# A nanobody against a DUF1508 domain-containing protein

The target is a DUF1508 domain-containing protein from unclassified Candidatus Gracilibacteria.

Target sequence: MYKFRVSLSESKYYYFVLFSETGKVVLNSALYRTLQAVRKAMVSVKYNSSDDLKFEKIESNEKYFFTLKAGNDQIIGTSENYDSLKEVEEAIEGFKTNVGNSEVEENFSDKGWFCK

Starting nanobody, numbered sequentially like the target: EVQLLESGGGLVQPGGSLRLSCAASGRTLKFYTMAWFRQAPGKERELVSEIDKFGVLYYADSVKGRFTISRDNSKNTLYLQMNSLKPEDTAVYYCNAVVRESSSVKDYWGQGTLVTVSS

Predicted structure:
Amino acid sequence: MYKFRVSLSESKYYYFVLFSETGKVVLNSALYRTLQAVRKAMVSVKYNSSDDLKFEKIESNEKYFFTLKAGNDQIIGTSENYDSLKEVEEAIEGFKTNVGNSEVEENFSDKGWFCK
Amino acid sequence: EVQLLESGGGLVQPGGSLRLSCAASGRTLKFYTMAWFRQAPGKERELVSEIDKFGVLYYADSVKGRFTISRDNSKNTLYLQMNSLKPEDTAVYYCNAVVRESSSVKDYWGQGTLVTVSS
């Protein structure tokens, strides 16, 4: 089962990491100012993962990765780096197959500084 | 590794202006989300303004129309232009830089610069 982990940075940015069943990082989210925004982003990941056009495969500096976009073309998250385009394509397929059956863990404390 | 150094704070009369600077060393600021926070005595640190790596701007309601955040990538420096200053703007102002990493986020902070708005 894939798992989302929601965290809060010291400067009060919410973000998530999506993990595979084996604990590998699948997707690193953008930064969000509110808990509501990051929760909406996780819903958006599930919604947009069924649309091949929302994935962009990228080669940069001999690294291969993908991004996932929302309907407004904003990037929801970015994958880890892989050694080949084939590995990126396999990662996307695994993502699409598994993200619908994922859990959410919120792993943060209110003891740091607050932003809004 | 990133080091942030604020400057430009001081004592100013109500209605006055100040420009804060945050010089960065170690890495270019172009790819970071940068922000100004402030902390008044006895209060929690609060977000004042932010510029993300794409140049999208945010301002807290209390400073909209009076403060302007900007970034000069050639000088690796973040700025906060503060106009029409009020006594409630009195605080230590902190520069913050944030980078998204695999599975984590790294926060970098400056030492702070004091702004006092008083007659």
């Amino acid at each position: 089962m894939y798992k989302f982990r929601v965290s809060l940075s010291e400067s009060k940015y919410y973000y998530f990491v999506l993990f595979s069943e084996t604990g590998k990082v699948v997707l690193n989210s953008a930064l969000y100012r509110t808990l509501q925004a990051v929760r909406k982003a996780m819903v958006s990941v599930k919604y947009n993962s069924s649309d091949d056009l929302k994935f962009e495969k990228i080669e940069s500096n001999e690294k291969y990765f993908f991004t996932l976009k929302a309907g407004n073309d904003q990037i929801i998250g970015t994958s880890e780096n892989y050694d080949s385009l084939k590995e990126v394509e396999e990662a996307i397929e695994g993502f699409k197959t598994n993200v619908g059956n994922s859990e959410v863990e919120e792993n943060f404390s209110d003891k740091g500084w607050f932003c809004k | 590794e990133v080091q942030l150094l604020e400057s430009g704070g001081g004592l100013v009369q109500p209605g006055g202006s100040l420009r804060l600077s945050c010089a960065a060393s170690g890495r270019t600021l172009k790819f970071y989300t940068m922000a100004w926070f402030r902390q008044a005595p006895g209060k929690e640190r609060e977000l004042v303004s932010e510029i993300d790596k794409f140049g999208v701007l945010y301002y807290a309601d209390s400073v909209k129309g009076r403060f302007t955040i900007s970034r000069d990538n050639s000088k690796n420096t973040l700025y906060l232009q503060m106009n029409s200053l009020k006594p409630e703007d009195t605080a230590v102002y902190y520069c913050n830089a944030v980078v998204r990493e695999s599975s984590s986020v790294k926060d970098y902070w400056g030492q702070g610069t004091l702004v006092t708005v008083s007659s």

All structures and binding effects here are computed predictions, not laboratory measurements.

## CDR3 and the target's strands

The first step is V98N/D107S. Binder Val98 rests against target Tyr13 and Leu31, while Asp107 hydrogen-bonds to target Glu10 and Ser11 despite sharing Glu10's charge. The predicted effect on binding is neutral, so the starting design remains the template. Both new residues bond to Ser11, and relief from repulsion may offset the lost contacts.

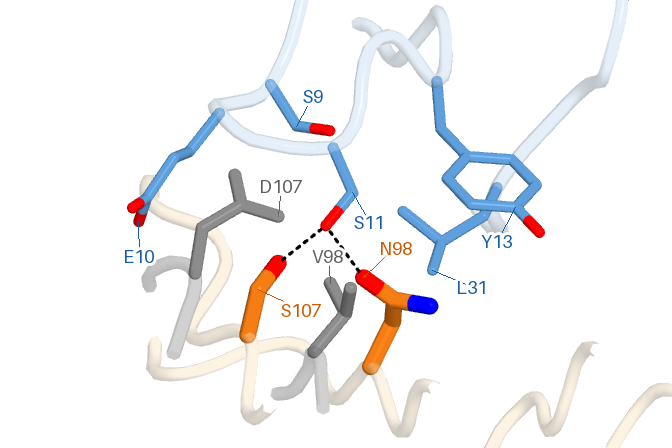
D107S and V98N near target Glu10, Ser11 and Tyr13, with old side chains gray, new ones orange and target residues blue. Here and below, any dashes link polar atoms that lie close in one sampled model; a bond that most other predictions lack is treated as absent in the text.

In Y58W/R100N/S103K/D107S, Tyr58 has no steady partner, and Asp107 sits as before. Arg100 lies against target Tyr15 and Asn28 and bonds to the Phe16 and Ser29 backbone; Ser103 contacts target Val17 and Asn28. Predicted binding weakens sharply. The variant has no reliable placement, so contacts cannot explain the loss.

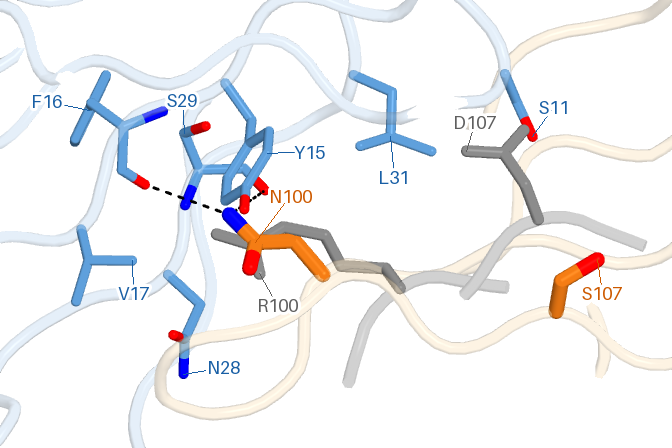
R100N and D107S with target Ser11, Tyr15 and Asn28.

Y58W/V105A pairs the same tryptophan with a change at Val105, which touches target Ser9 and Tyr15. The pair seems to help in the model and becomes the template. Trp58 reaches target Arg33, and Ala105 adds a backbone hydrogen bond to Tyr15, perhaps because a smaller side chain lets the loop approach.

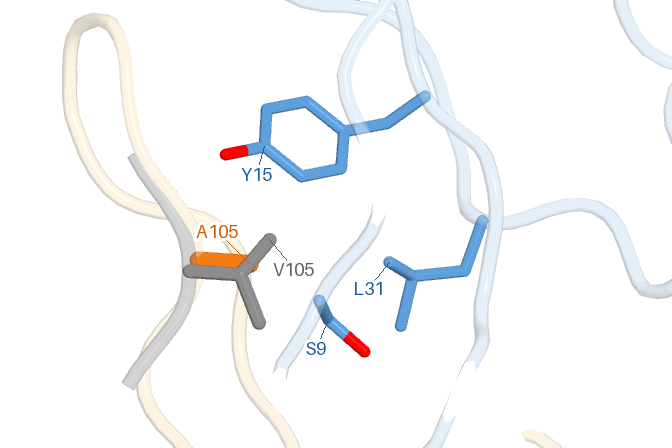
V105A beside target Ser9, Tyr15 and Leu31.

L57P/R100M/S104G/K106R alters Arg100, now bonded to target Asn28 and Ser29, and Ser104, which grazes target Tyr15. Leu57 and Lys106 have no steady partners. The computed call is unfavorable. Met100 keeps the packing but not the hydrogen bonds, and Trp58 leaves Arg33; any of the mutations could be responsible.

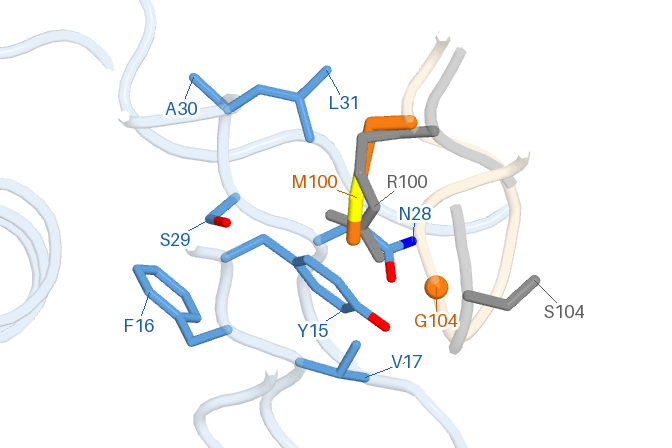
R100M and S104G near target Tyr15, Asn28 and Leu31.

T33D/R100E/S102A/S103R replaces Thr33, against target Tyr13, and Ser102, bonded to target Glu80, along with Arg100 and Ser103 around target Asn28. Modelled binding weakens greatly, and no dependable complex emerges. Placing charges against aromatic and aliphatic surface is one possible cause.

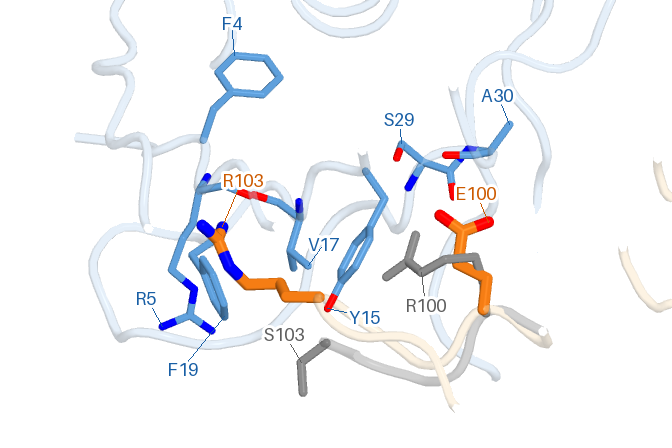
R100E and S103R, laid onto the earlier design's pose, near target Tyr15, Val17 and Phe19.

R100W/E101D changes Arg100 again, plus Glu101, which only brushes target Asn28. The change is predicted to hurt. Trp100 covers target Tyr15, Val17 and Asn28, but arginine's hydrogen bonds vanish, as does Ser102's bond to target Glu80. The bulky ring may displace the loop.

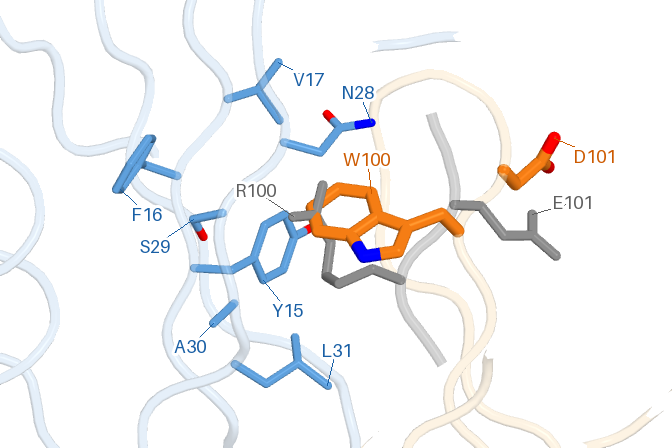
R100W and E101D near target Tyr15, Val17 and Asn28.

## The surface from target Ser11 to Arg33

T33N/D107G alters Thr33, against target Tyr13, and Asp107, bonded to target Glu10 and Ser11. The prediction is unfavorable. Asn33 gains a bond to Tyr13, but Gly107 hardly reaches Ser11, and binder Phe37 loses target Ser11 and Trp113. Unlike serine, glycine has no side chain to bond with, which may loosen this edge.

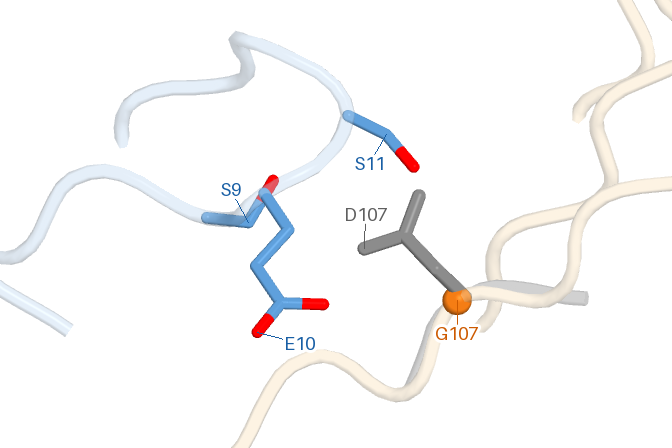
D107G beside target Ser9, Glu10 and Ser11.

In T33I/V56I/W58E/S103G, Thr33 touches target Tyr13, Val56 has no steady partner, Trp58 leans on target Arg33, and Ser103 meets target Val17 and Asn28. Predicted binding improves, and all four mutations enter the template. Ile33 spans target Tyr13 and Leu31, Ile56 bonds to Arg33 through its backbone, and Glu58 contacts Arg33 and target Phe114. Gly103 keeps the backbone bond to Asn28. Broader hydrophobic contact and an acid near Arg33 plausibly both contribute.

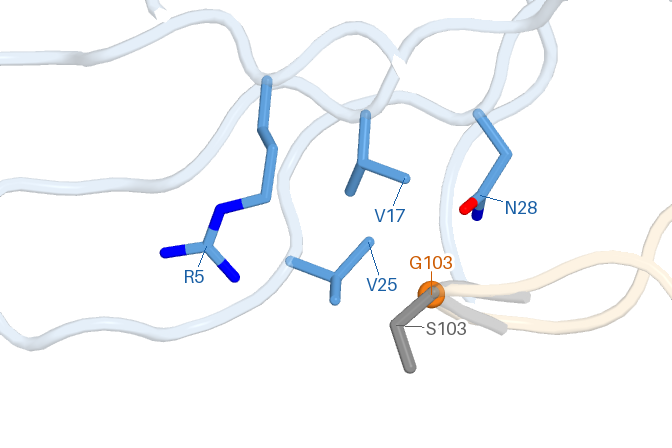
S103G near target Val17, Val25 and Asn28.

L29I/K30S/R100M/S104G combines two CDR1 positions lacking steady contacts with Arg100, bonded to target Phe16, Asn28 and Ser29, and Ser104, grazing target Tyr15 and Val17. The set seems to help computationally and is carried forward. Met100 lies against target Tyr15, Asn28 and Leu31, while binder Asp52 and Ile56 lose their links to Arg33. Contacts do not explain the gain. R100M/S104G was also in an unfavorable step, so the accompanying mutations or the changed template evidently matter.

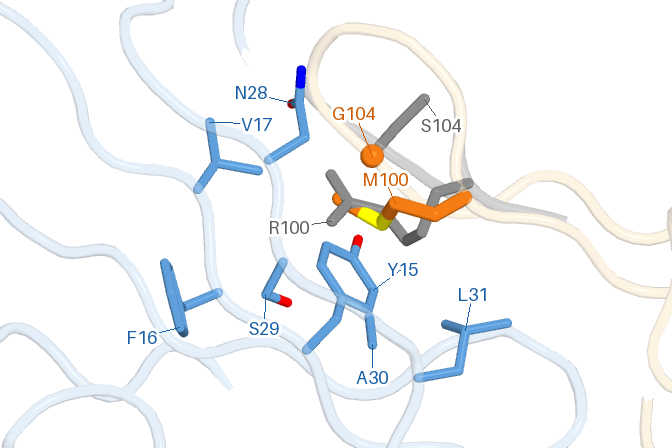
R100M and S104G with target Tyr15, Asn28, Ser29 and Leu31.

E50D/V98S shortens Glu50, which bonds to target Tyr13, forms a salt bridge with Arg33 and touches Phe114. It also replaces Val98, against target Tyr13 and Leu31. The computed call is favorable, making this the template. Asp50 keeps the bond and salt bridge, and Ser98 still touches Tyr13. Binder Asp52 and Ile56 regain Arg33, and Asn96 bonds to target Ser11, though Asp107 loses its bonds to the target backbone. Smaller side chains may let the surfaces settle together.

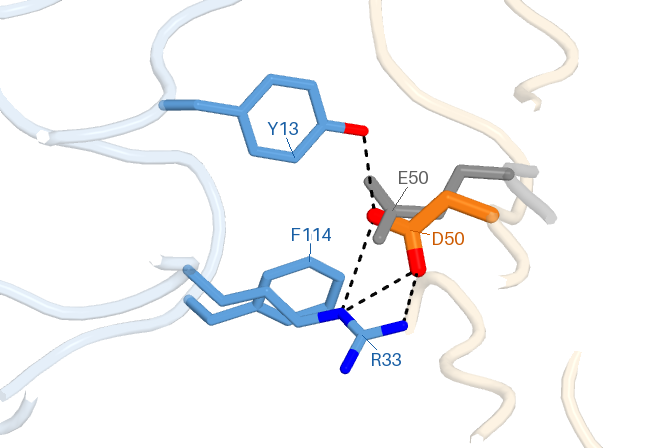
E50D with target Tyr13, Arg33 and Phe114.

## CDR2 and the CDR3 loop

E58D/V99E changes Glu58, against target Arg33 and Phe114, and Val99, which skims target Leu31. Predicted binding holds steady, and the template stays. Contacts are unchanged, suggesting that either acid fits at 58 and that 99 is peripheral.

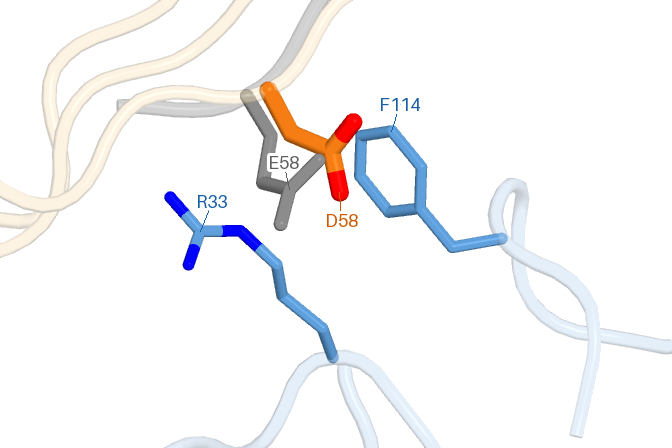
E58D beside target Arg33 and Phe114.

In D52T/Y59W/V99I/S102T, Asp52 pairs with target Arg33 and Ser102 bonds to target Glu80; Tyr59 and Val99 graze target Phe114 and Leu31, respectively. The change seems to do little in the model and is not kept. Thr52 gives up the salt bridge, and Thr102 bonds to target Asn28 instead. The remaining binder acids may suffice for Arg33.

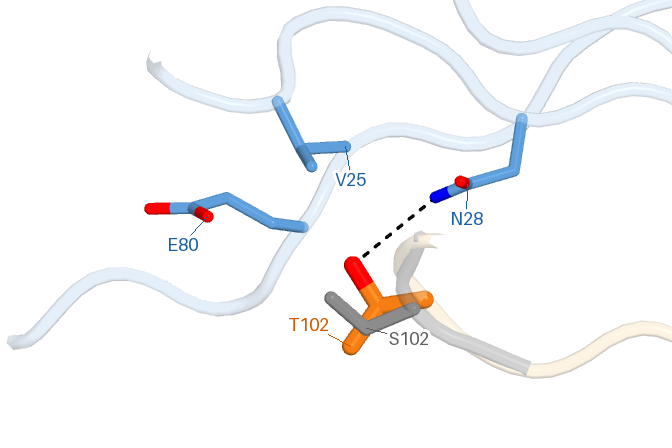
S102T near target Val25, Asn28 and Glu80.

G103R/G104P replaces Gly103, whose backbone bonds to target Asn28, and Gly104, lightly touching that area. The prediction is strongly unfavorable. Arg103 loses that bond and reaches the target Ser79 backbone, while Pro104 meets target Tyr15. Binder Ile33 and Met100 lose target Leu31, and Ser98 loses Tyr13. A bulkier, stiffer turn probably shifts the nanobody.

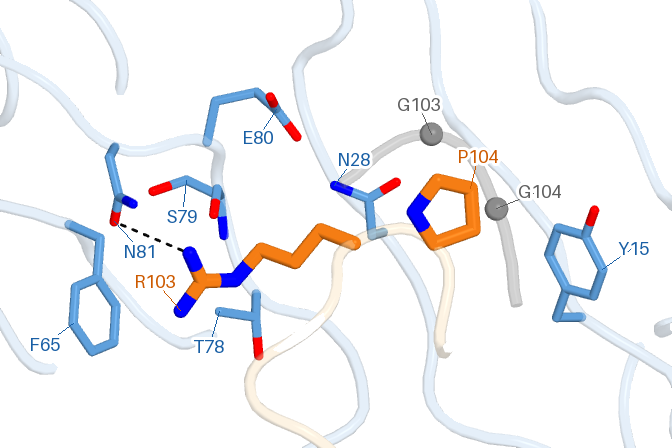
G103R and G104P near target Tyr15, Asn28 and Ser79, with the old binder laid onto the new pose.

F54K/S98F changes Phe54, which brushes target Gln74, and Ser98, against target Tyr13. Computed binding weakens sharply. Lys54 finds no steady partner. Phe98 touches target Ser9, Tyr13 and Leu31, but binder Ile33 loses Leu31, and Phe37 and Glu46 lose target Trp113. The ring may wedge the surfaces apart.

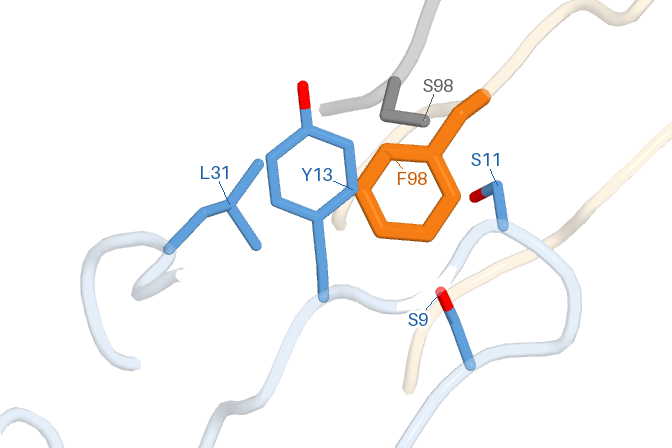
S98F among target Ser9, Ser11, Tyr13 and Leu31.

I56L/S98Y/V99I/E101Q alters Ile56, backbone-bonded to target Arg33, and Ser98 on target Tyr13, plus the marginal Val99 and Glu101. The set is predicted to hurt badly, leaving no trustworthy pose. Crowding at 98 would fit the phenylalanine result, though neither ring is tested alone.

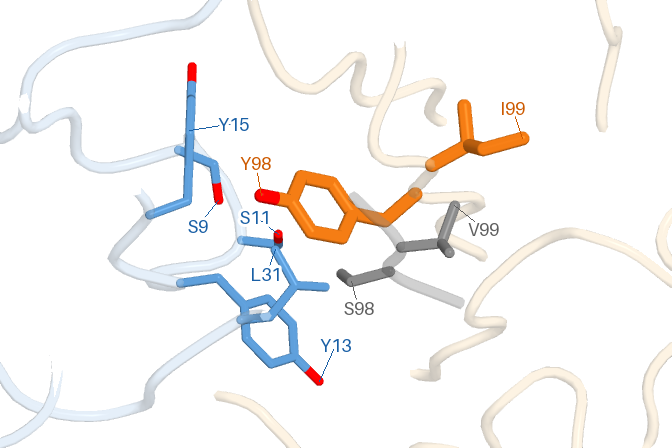
S98Y and V99I near target Tyr13, Tyr15 and Leu31.

D52Q/S102T changes Asp52, paired with target Arg33, and Ser102, bonded to target Glu80. The computed call is unfavorable. Gln52 scarcely reaches Arg33, Thr102 bonds to target Asn28, and binder Phe37, Glu46 and Leu47 lose target Trp113. Since the neutral step with Thr52 also lacked this salt bridge and carried Thr102, glutamine's length may be the problem.

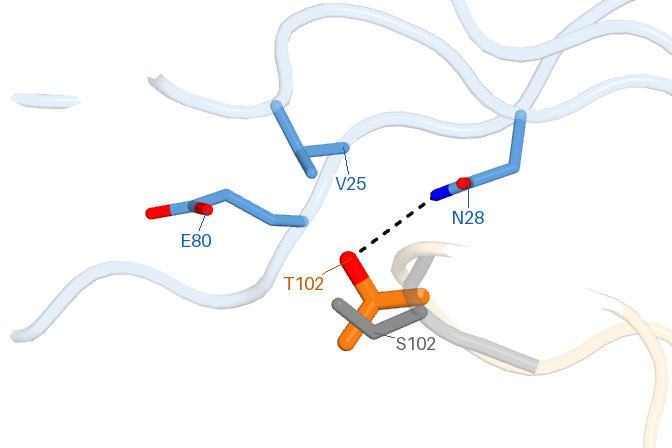
S102T with target Val25, Asn28 and Glu80.

## What this target wants

The best design is the template reached with E50D/V98S. It is predicted to bind far better than the start, with a confidently modelled interface.

Its sequence: EVQLLESGGGLVQPGGSLRLSCAASGRTISFYIMAWFRQAPGKERELVSDIDKFGILEYADSVKGRFTISRDNSKNTLYLQMNSLKPEDTAVYYCNASVMESGGAKDYWGQGTLVTVSS

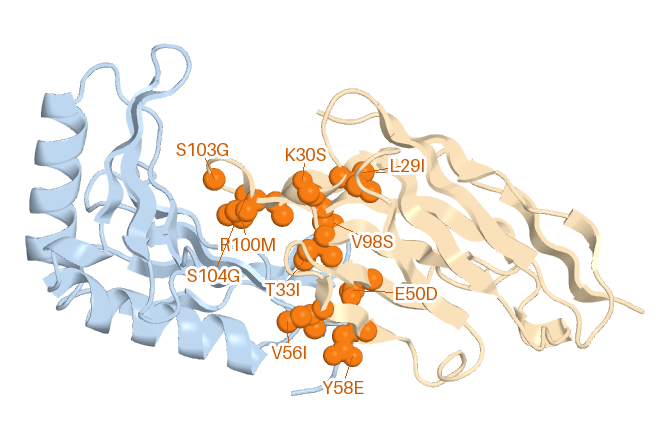
The whole final complex, target pale blue and binder pale orange, with side chains that differ from the start as orange spheres.

The predictions favor hydrophobic binder residues over target Tyr13, Tyr15 and Leu31, supplied by Ile33 and Met100. They favor acids around target Arg33: Asp50, which also bonds to Tyr13, either acid at 58, and Asp52, whose salt bridge appears dispensable. Binder framework residues Phe37, Glu46 and Leu47 cover target Trp113, a contact diminished in several weaker variants.

In CDR3, the models prefer small residues at 98 and 103 to 105, with Gly103's backbone bonded to target Asn28. Position 102 carries a hydroxyl that bonds to target Glu80 or Asn28, and Asn96 and a polar side chain at 107 engage target Ser11.

The predictions argue against aromatics at 98, tryptophan or glutamate at 100, long basic residues at 103, proline at 104, glycine at 107 and glutamine at 52. Every step combines mutations, so each of these preferences is an inference.